Learning what a DUF6911 family protein wants from a nanobody, one substitution at a time

The surface in question is mostly a strand-built face of a DUF6911 family protein from Enterobacteriaceae, with a few loop residues at its edge. It mixes greasy and aromatic side chains (Met22, Tyr44, Val46, Trp66) with many acids (Asp11, Glu21, Asp42, Glu43, Asp64) and one notable base, Arg26. The binder is a nanobody that covers this face with all three of its CDR loops. Every effect on binding described here, like every structure, comes from a prediction model and not from a lab test.

Target sequence: MDWKKGTLTLDILNSGDDSAEMLQVRTENDYYLITLGEIVEDEYQVRTYWDSSKPDIGMVILGDYWPESQLTKDCELIVKILKEFFDTGNVSKELLN

Starting nanobody: QVQLQESGGGLVQPGGSLRLSCAASGLTDFYPLRGWFRQAPGKEREFVAMIRVIGGRTDYADSVKGRFTISRDNGKNTVYLQMDSLKPEDTAVYYCAAAFLRPGRISEPEGYDSWGQGTQVTVSS

Here is the predicted structure of the unmutated complex.
């Protein structure tokens, strides 16, 4: 298995209020960054993976700096989030804050 | 990383119009949200408008609704702010910003990952 690097973006066009609009996954060196854009009460906001047990030590992923707490190596978690987004049109706050 | 460059500011009479531009370069595909903020002397930076560059959703501050229009040139990484019916209270430095890599609300400066250097808009009284 040869995970390299890349970006996957999933869009929901013409989404309504209180719904997800965009999910983006980035990967490099077996790390994943995942972000969700959604509309809540007519305001756009962003949620991301967060692990408070990790130190606030930064890494460079795809040319940008990220704290390690926003990164995961758990590919199965990424697949779970993608499936939930695809199946329901959103992602639970237990998976993304 | 993304670099943002504003242009189009200047001096205009009340009731006039200006069009601001924000050219983006670098890893622009990683920043699908683009916004405009403004800062008058002695005040905090305040939200003006935001566009999602795919799909075209826009949001505006109440103070500019109906007067300002945010848009994008799909053939280029440039976002525009068309400012019509300008008033003296619109006088400020206008900043372009990009987001989607950090959690936050798009109406707050803390929700944006990258900023331009600003362009001055002055509406003479």
């Amino acid at each position: 298995m040869d995970w390299k690097k890349g970006t996957l973006t999933l869009d929901i066009l013409n989404s309504g209020d209180d719904s997800a609009e965009m999910l983006q996954v980035r990967t490099e060196n077996d790390y994943y960054l995942i972000t969700l854009g959604e509309i809540v009460e007519d305001e756009y906001q962003v949620r991301t993976y967060w692990d408070s047990s990790k130190p606030d030590i930064g890494m460079v992923i795809l040319g940008d700096y990220w704290p390690e707490s926003q990164l995961t190596k758990d590919c199965e978690l990424i697949v779970k989030i993608l499936k939930e987004f695809f199946d329901t049109g959103n992602v639970s706050k237990e998976l993304l804050n | 990383q993304v670099q943002l460059q504003e242009s189009g500011g200047g001096l205009v009479q009340p009731g006039g119009s200006l069009r601001l531009s924000c050219a983006a370069s670098g890893l622009t595909d990683f920043y699908p949200l683009r916004g405009w903020f403004r800062q008058a002397p002695g005040k905090e930076r305040e939200f003006v408008a935001m566009i999602r560059v795919i799909g075209g959703r826009t949001d505006y501050a109440d103070s500019v609704k109906g007067r300002f229009t945010i848009s994008r040139d799909n053939g280029k990484n440039t976002v525009y702010l068309q400012m019509d019916s300008l008033k003296p209270e619109d006088t400020a430095v206008y900043y372009c910003a990009a987001a989607f890599l950090r959690p936050g609300r798009i109406s707050e400066p803390e929700g944006y990952d990258s900023w331009g250097q600003g362009t001055q808009v002055t509406v003479s009284s």

Numbering simply counts along each chain, so it won't match the usual antibody schemes. Each round was compared with the baseline, meaning the best design up to that point.

The first round tried Pro103Leu, in CDR3. Bottom line on Pro103Leu: poorer predicted binding, so the baseline stayed. Pro103 had rested against the target's Thr48. The model could not place the leucine variant reliably, so its contacts can't be read. The bulkier side chain may have fitted poorly there.

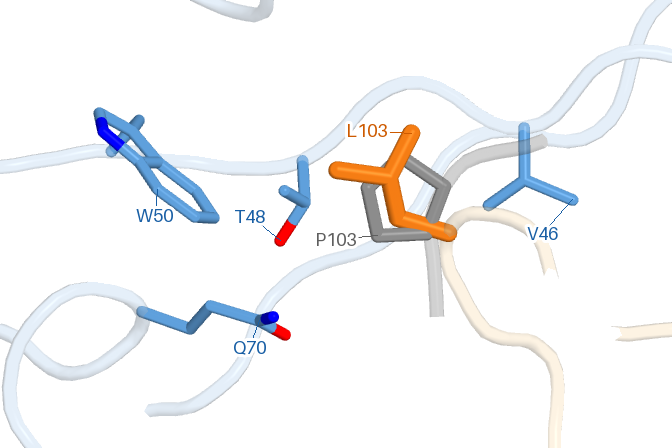
Close-up of Pro103Leu, with the old side chain in gray, the new one in orange and the target's Val46, Thr48, Trp50 and Gln70 in blue. Each close-up shows one of several predicted models, with close polar atoms joined by dashes; only those that persist from model to model count as bonds in the text.

The next round paired Arg102Pro with Ser107Thr, both in CDR3. Predicted affinity for the target after Arg102Pro and Ser107Thr: reduced, and the baseline was kept. Arg102 had lain against the target's Trp66, and Ser107 had hydrogen-bonded to its Glu43. No trustworthy pose came back. Proline lacks arginine's long, charged side chain, which may have mattered, but the pair can't be separated.

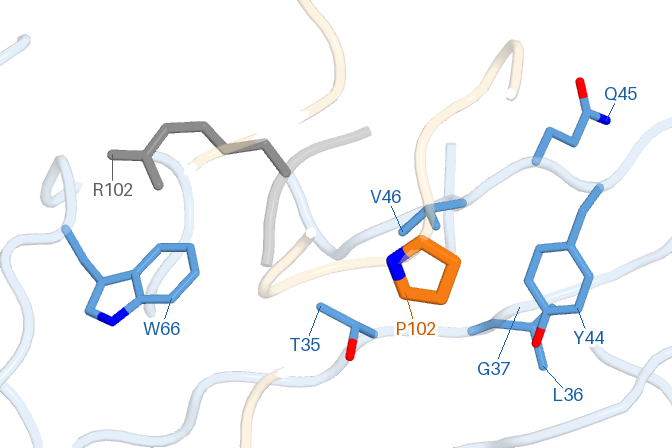
Close-up of Arg102Pro, the variant laid onto the earlier design's pose, with the target's Thr35, Leu36, Gly37, Tyr44, Gln45, Val46 and Trp66.

Then came Arg105Met, also in CDR3. The binder with Arg105Met was a weaker predicted hit than the baseline, which stood. Arg105 had formed a salt bridge with the target's Glu43. Methionine is uncharged and could not replace it, which probably explains the loss, although the variant's own pose was too uncertain to check.

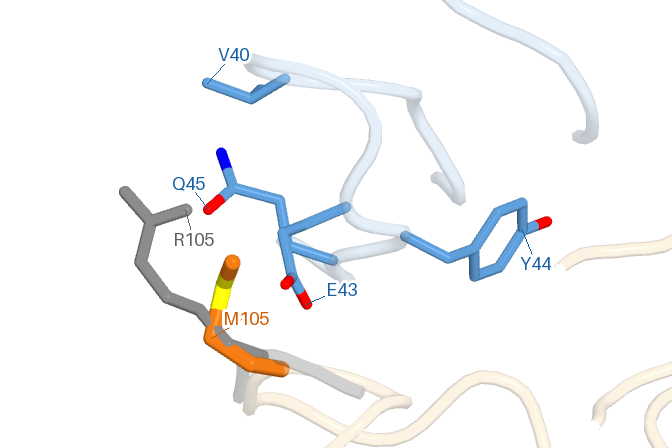
Close-up of Arg105Met, with the target's Val40, Glu43, Tyr44 and Gln45.

Round four tested Arg52Ser, in CDR2. After Arg52Ser, the binder was predicted to bind tighter, and it became the new baseline. That is surprising on paper: Arg52 had made salt bridges with the target's Asp11 and Glu21 and had packed against Glu21, Met22 and Tyr44. Ser52 kept only a hydrogen bond to Glu21. Nearby, though, Ile54 now touched Met22, Leu27 touched Asp64, and Leu101 made a backbone hydrogen bond to Gln70. Perhaps the smaller side chain let its neighbors settle in, but the contacts don't settle the matter.

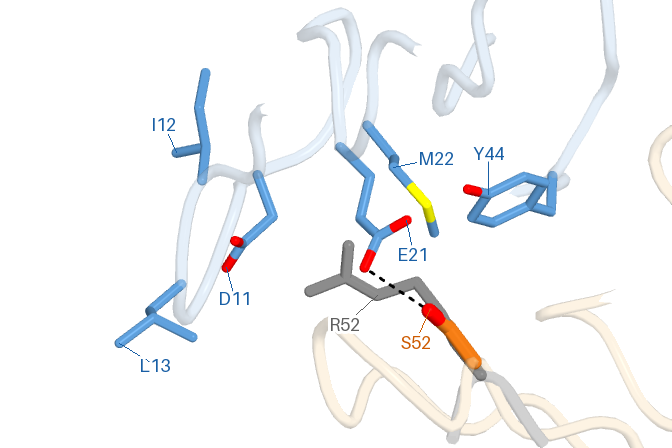
Close-up of Arg52Ser, with the target's Asp11, Ile12, Leu13, Glu21, Met22 and Tyr44.

Round five changed CDR3 twice, with Gly104Pro and Ile106Thr. With Gly104Pro and Ile106Thr engineered in, the target was predicted to find the binder a looser partner, so the baseline held. Gly104 lost its backbone-to-backbone hydrogen bond with the target's Val46. Thr106 still touched Tyr44 but lost Val46 and a backbone pairing with Tyr44. The whole pose shifted, moving Phe100 onto Arg26, Asp64 and Trp66, while contacts from Gln1 and Leu27 disappeared. Threonine is smaller and more polar than isoleucine, a plausible handicap beside Tyr44 and Val46.

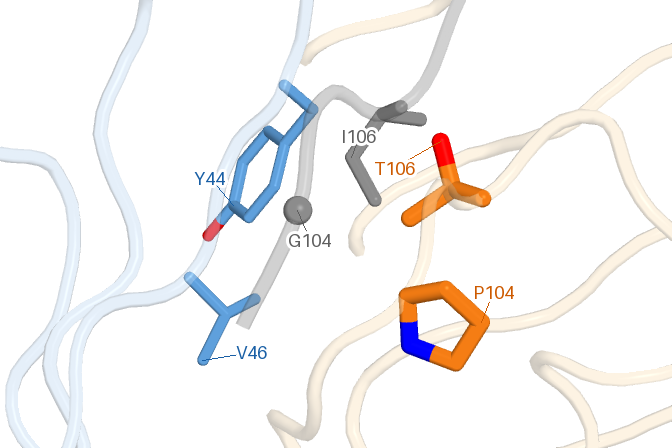
Close-up of Ile106Thr and Gly104Pro, with the target's Tyr44 and Val46.

Round six took Ile54Val and Gly56Leu, both in CDR2. Bottom line on Ile54Val plus Gly56Leu: poorer predicted binding, and no change of baseline. Ile54 had packed against the target's Asp11 and Met22; Val54 reached only Asp11, perhaps because it is shorter. Gly56 had just grazed Glu21, and Leu56 touched nothing steadily. The pose shifted much as in round five, so neither substitution can be blamed alone.

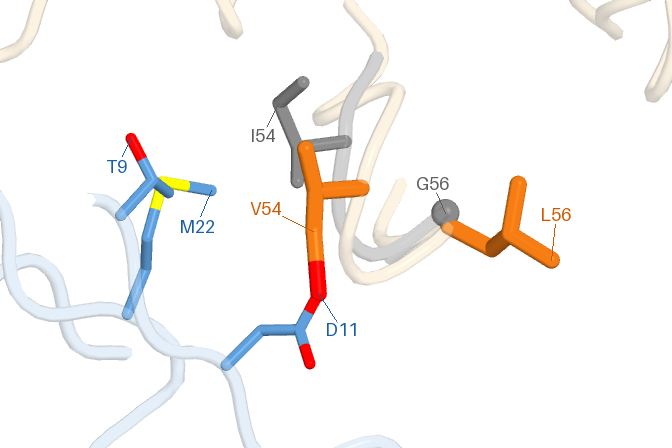
Close-up of Ile54Val and Gly56Leu, with the target's Thr9, Asp11 and Met22.

Round seven combined Asp29Asn and Tyr31Asn in CDR1, Asp59Tyr in CDR2 and Gly104Phe in CDR3. Predicted affinity after Asp29Asn, Tyr31Asn, Asp59Tyr and Gly104Phe: much reduced, so the baseline remained. Tyr31 had hydrogen-bonded to the target's Asp64, and Gly104 had paired with Val46 through the backbone. Asp29 had sat near Gln24, and Asp59 near Asp42 and Tyr44. With no dependable pose, the contacts can't say which change hurt; swapping glycine for bulky phenylalanine is one suspect.

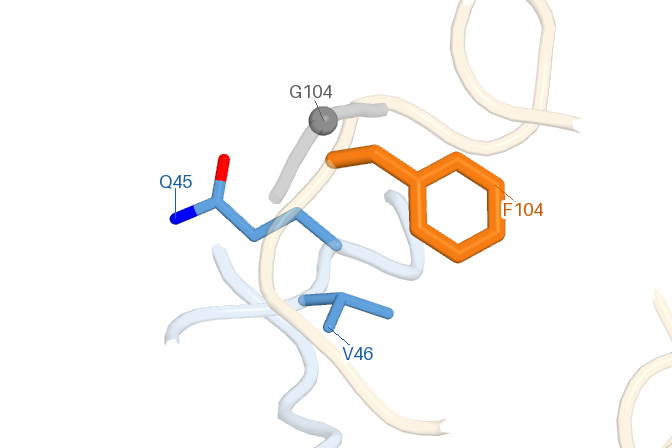
Close-up of Gly104Phe, the variant laid onto the earlier design's pose, with the target's Gln45 and Val46.

Round eight joined Asp59Asn in CDR2 to Phe100Asn in CDR3. The binder with Asp59Asn and Phe100Asn was a stronger predicted hit than the baseline, and replaced it. Asn59's side chain hydrogen-bonded to the backbone of the target's Tyr44. Phe100 had packed against a broad patch including Met22, Gln24 and Val46; Asn100 instead hydrogen-bonded to Arg26 and Asp64 and lay against Trp66. The pose shifted, Arg57 reached Glu21, and Leu101 gained Met22 and a backbone bond to Thr35, at the cost of contacts from Gln1 and Leu27. A polar residue likely suits the charged pair Arg26 and Asp64, but the two substitutions share the credit.

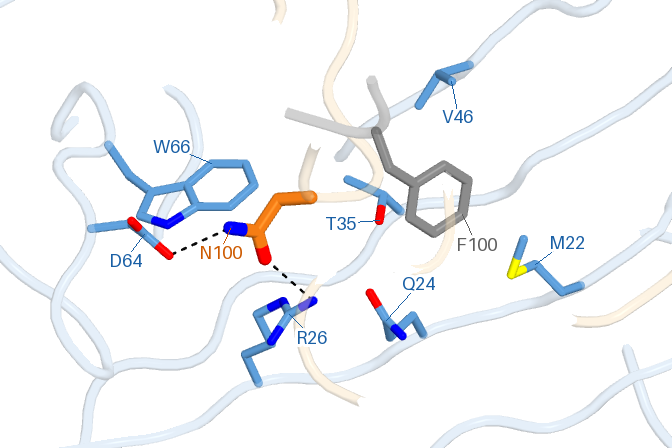
Close-up of Phe100Asn, with the target's Met22, Gln24, Arg26, Thr35, Val46, Asp64 and Trp66.

Round nine put Pro32Leu in CDR1 together with Arg57Asn in CDR2. After Pro32Leu and Arg57Asn, the binder was predicted to bind more loosely, and the baseline was retained. Leu32 still packed against the target's Met22. Asn57 kept a hydrogen bond to Glu21 and contact with Ile39, but lost Arg57's bonds to Ser15 and Gly16 and its packing on Tyr44. Phe30 also lost its backbone hydrogen bond to Arg26. Asparagine's shorter reach could explain part of this, but the pair leaves the cause open.

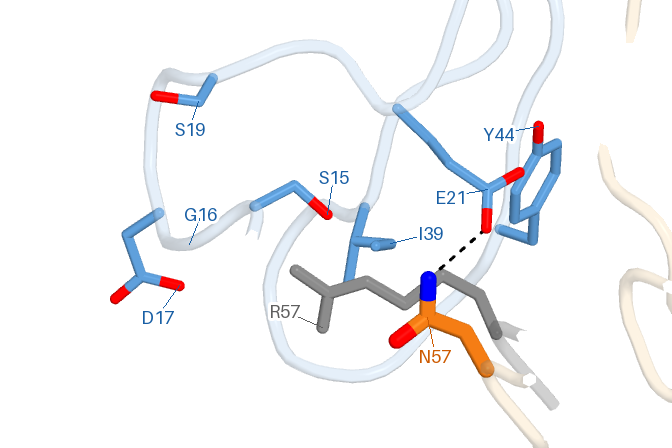
Close-up of Arg57Asn, with the target's Ser15, Gly16, Asp17, Ser19, Glu21, Ile39 and Tyr44.

Round ten changed Val53Trp and Asn59Asp in CDR2, and Asn100Phe and Ser107Thr in CDR3. With Val53Trp, Asn59Asp, Asn100Phe and Ser107Thr built in, the target was predicted to find a much looser partner, and the baseline stood. Positions 53 and 107 touched nothing on the target before or after. Asp59 lost the hydrogen bond to Tyr44's backbone, while Phe100 gave up its bonds to Arg26 and Asp64 and its contact with Trp66, packing only on Arg26. Phenylalanine's side chain can't hydrogen-bond, which fits the loss, though four changes came together.

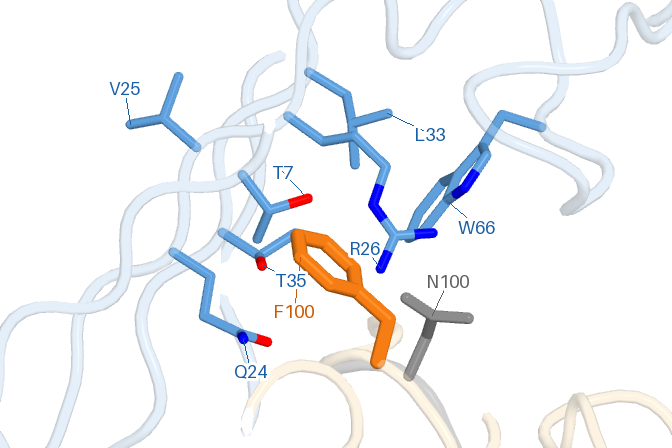
Close-up of Asn100Phe, with the target's Thr7, Gln24, Val25, Arg26, Leu33, Thr35 and Trp66.

Round eleven tested Pro32Leu on its own. Bottom line on Pro32Leu: poorer predicted binding, baseline unchanged. Leu32 again kept its contact with the target's Met22, but around it Phe30 lost the backbone bond to Arg26, Tyr31 lost packing on Asp64 and Ile54 lost Met22. The larger leucine may have disturbed its neighbors. This also means round nine's result need not be pinned on Arg57Asn.

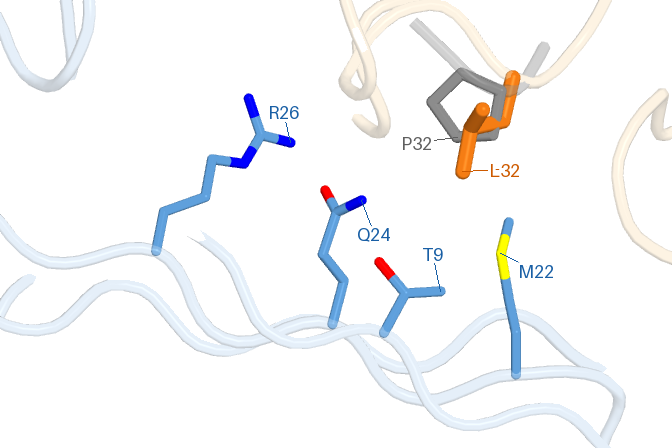
Close-up of Pro32Leu, with the target's Thr9, Met22, Gln24 and Arg26.

Round twelve was Leu33Val, in CDR1. Predicted affinity after Leu33Val: reduced, so the baseline carried on. Leu33 had packed against the target's Tyr44, and Val33 made no steady contact. Valine is smaller, and probably fell short.

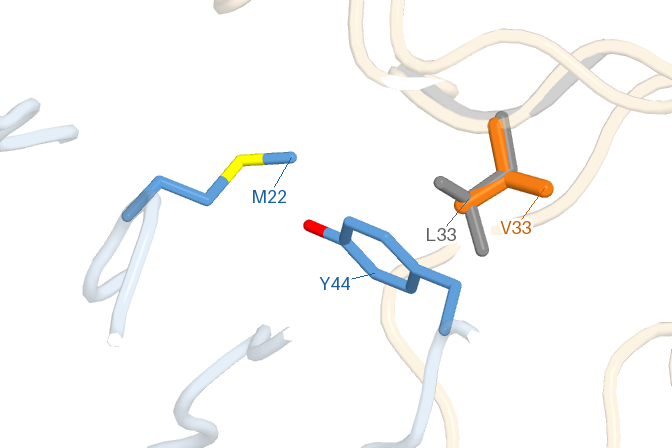
Close-up of Leu33Val, with the target's Met22 and Tyr44.

Round thirteen was Arg105Lys, in CDR3. The binder with Arg105Lys was a predicted hit comparable to the baseline, which was not replaced. In this baseline's pose Arg105 no longer touched the target, and neither did Lys105. Both carry a positive charge, so little difference is unsurprising.

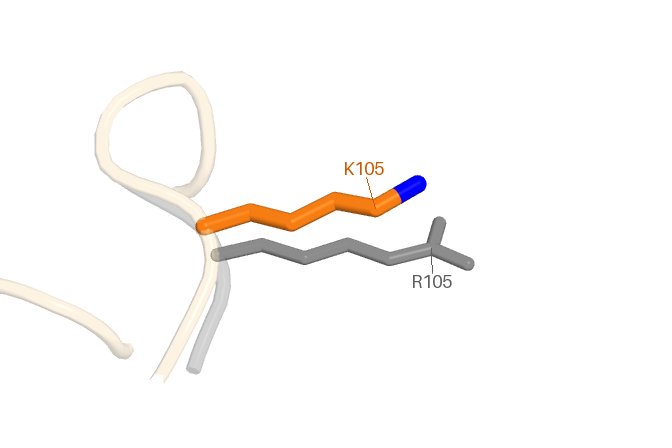
Close-up of Arg105Lys, where no target residue is close enough to be drawn.

Round fourteen combined Phe30Leu in CDR1, Arg57Asn in CDR2, and Gly104Val and Ile106Tyr in CDR3. After Phe30Leu, Arg57Asn, Gly104Val and Ile106Tyr, the binder was predicted to bind tighter, and it became the baseline. Leu30 kept the target's Thr7 and Leu62 and the backbone bond to Arg26, and added packing on Arg26. Asn57 held its hydrogen bond to Glu21 with fewer contacts than Arg57. Val104 touched nothing, as Gly104 had. Tyr106 packed on Tyr44 and Val46, where Ile106 had only grazed Tyr44. Leu101 lost some contacts, including its backbone bond to Thr35. The large aromatic ring at 106 is a likely contributor, but no round isolated it.

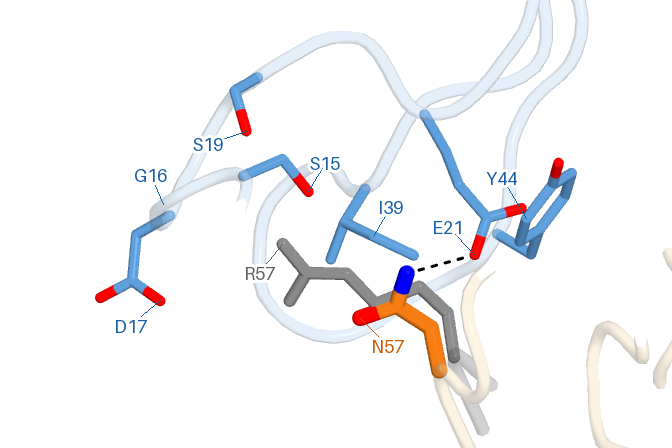
Close-up of Arg57Asn, with the target's Ser15, Gly16, Asp17, Ser19, Glu21, Ile39 and Tyr44.

Round fifteen brought Asp29Met and Leu30Thr in CDR1, and Ser52His and Asn57Ser in CDR2. With Asp29Met, Leu30Thr, Ser52His and Asn57Ser engineered in, the target was predicted to find a far looser partner, and the baseline stayed. Leu30 had covered the target's Thr7, Arg26 and Leu62, while Ser52 and Asn57 had both hydrogen-bonded to Glu21. The model gave no usable pose. Threonine is less greasy than leucine, which may have cost something, but the blame can't be divided.

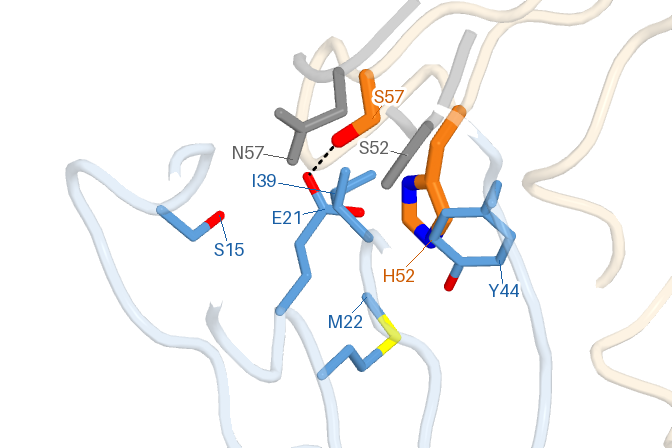
Close-up of Asn57Ser and Ser52His, with the target's Ser15, Glu21, Met22, Ile39 and Tyr44.

Round sixteen used Leu30Ile and Leu33Lys in CDR1, and Asn100Glu and Arg102Lys in CDR3. Bottom line on Leu30Ile, Leu33Lys, Asn100Glu and Arg102Lys: poorer predicted binding, and the baseline remained. Ile30 kept only the target's Leu62, and Lys33 still touched Tyr44. Lys102 stayed on Trp66 but lost Arg102's hydrogen bond to the backbone of Tyr65. Glu100 gained a salt bridge with Arg26, yet sat close to Asp64, and that clash of like charges may have offset the gain.

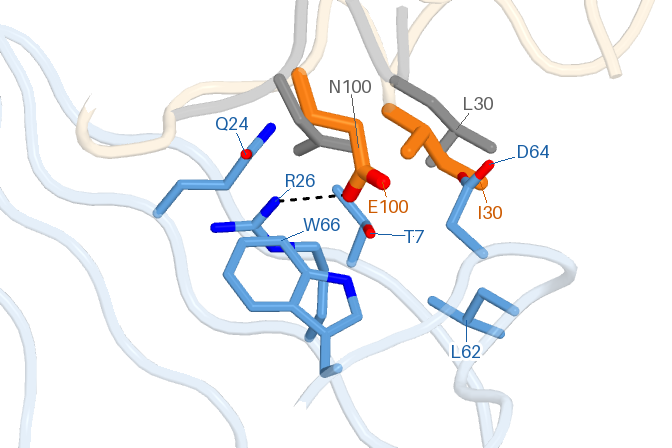
Close-up of Asn100Glu and Leu30Ile, with the target's Thr7, Gln24, Arg26, Leu62, Asp64 and Trp66.

Round seventeen combined Asp29Asn and Leu30Val in CDR1, Asn57Ile in CDR2 and Pro103Leu in CDR3. Predicted affinity after Asp29Asn, Leu30Val, Asn57Ile and Pro103Leu: greatly reduced, with the baseline kept. Asn57 had hydrogen-bonded to the target's Glu21, which isoleucine's side chain cannot do. Pro103 had packed on Thr48, Trp50 and Gln70, and Pro103Leu had already looked worse alone. Again there was no reliable pose to show more.

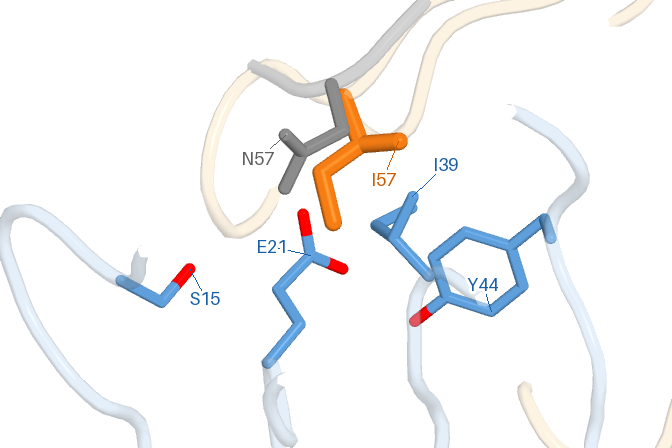
Close-up of Asn57Ile, the variant laid onto the earlier design's pose, with the target's Ser15, Glu21, Ile39 and Tyr44.

The best design overall was therefore the one from round fourteen, predicted to bind far better than the start. It carries Phe30Leu, Arg52Ser, Arg57Asn, Asp59Asn, Phe100Asn, Gly104Val and Ile106Tyr.

Best design: QVQLQESGGGLVQPGGSLRLSCAASGLTDLYPLRGWFRQAPGKEREFVAMISVIGGNTNYADSVKGRFTISRDNGKNTVYLQMDSLKPEDTAVYYCAAANLRPVRYSEPEGYDSWGQGTQVTVSS

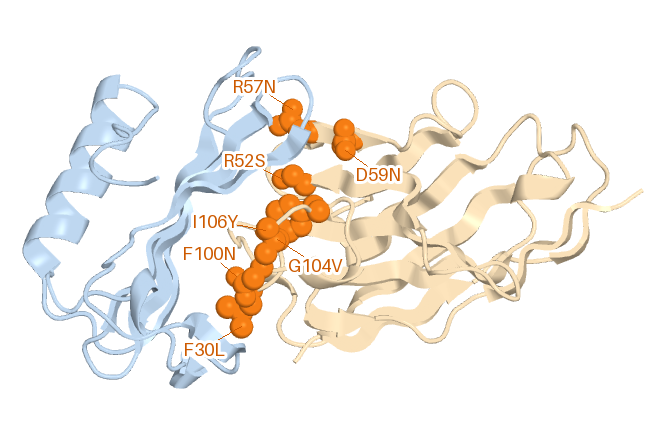
The whole final complex, with the target in pale blue, the binder in pale orange and the side chains that differ from the start as orange spheres.

So what does this target want? The firmest lessons come from substitutions tested alone. The predictions favor proline at 32 (against Met22) and at 103 (against Thr48, Trp50 and Gln70), leucine at 33 (against Tyr44), and small, polar serine at 52 (near Glu21). At 105 they favored arginine over methionine in the starting design, and later rated lysine its equal, so a positive charge looks sufficient.

Other preferences are less certain because changes came together. Asparagine looks good at 57 (bonded to Glu21), at 59 (bonded to the backbone of Asp42 in the final pose) and at 100 (between Arg26 and Trp66). Leucine at 30 and tyrosine at 106 supply greasy and aromatic cover, over Thr7 and Leu62 and over Tyr44 and Val46 respectively. Arginine at 102 reaches both Trp66 and the backbone of Tyr65.

As for what to avoid, the predictions speak against leucine at 32 or 103 and valine at 33, and more tentatively against acids at 59 and 100, close to the target's own acids. Don't assume that more salt bridges are better, either: Arg52 had two and was still outranked by serine. One loose end is the binder's Asp113, which sits near the target's Asp64 with the same charge and was never varied.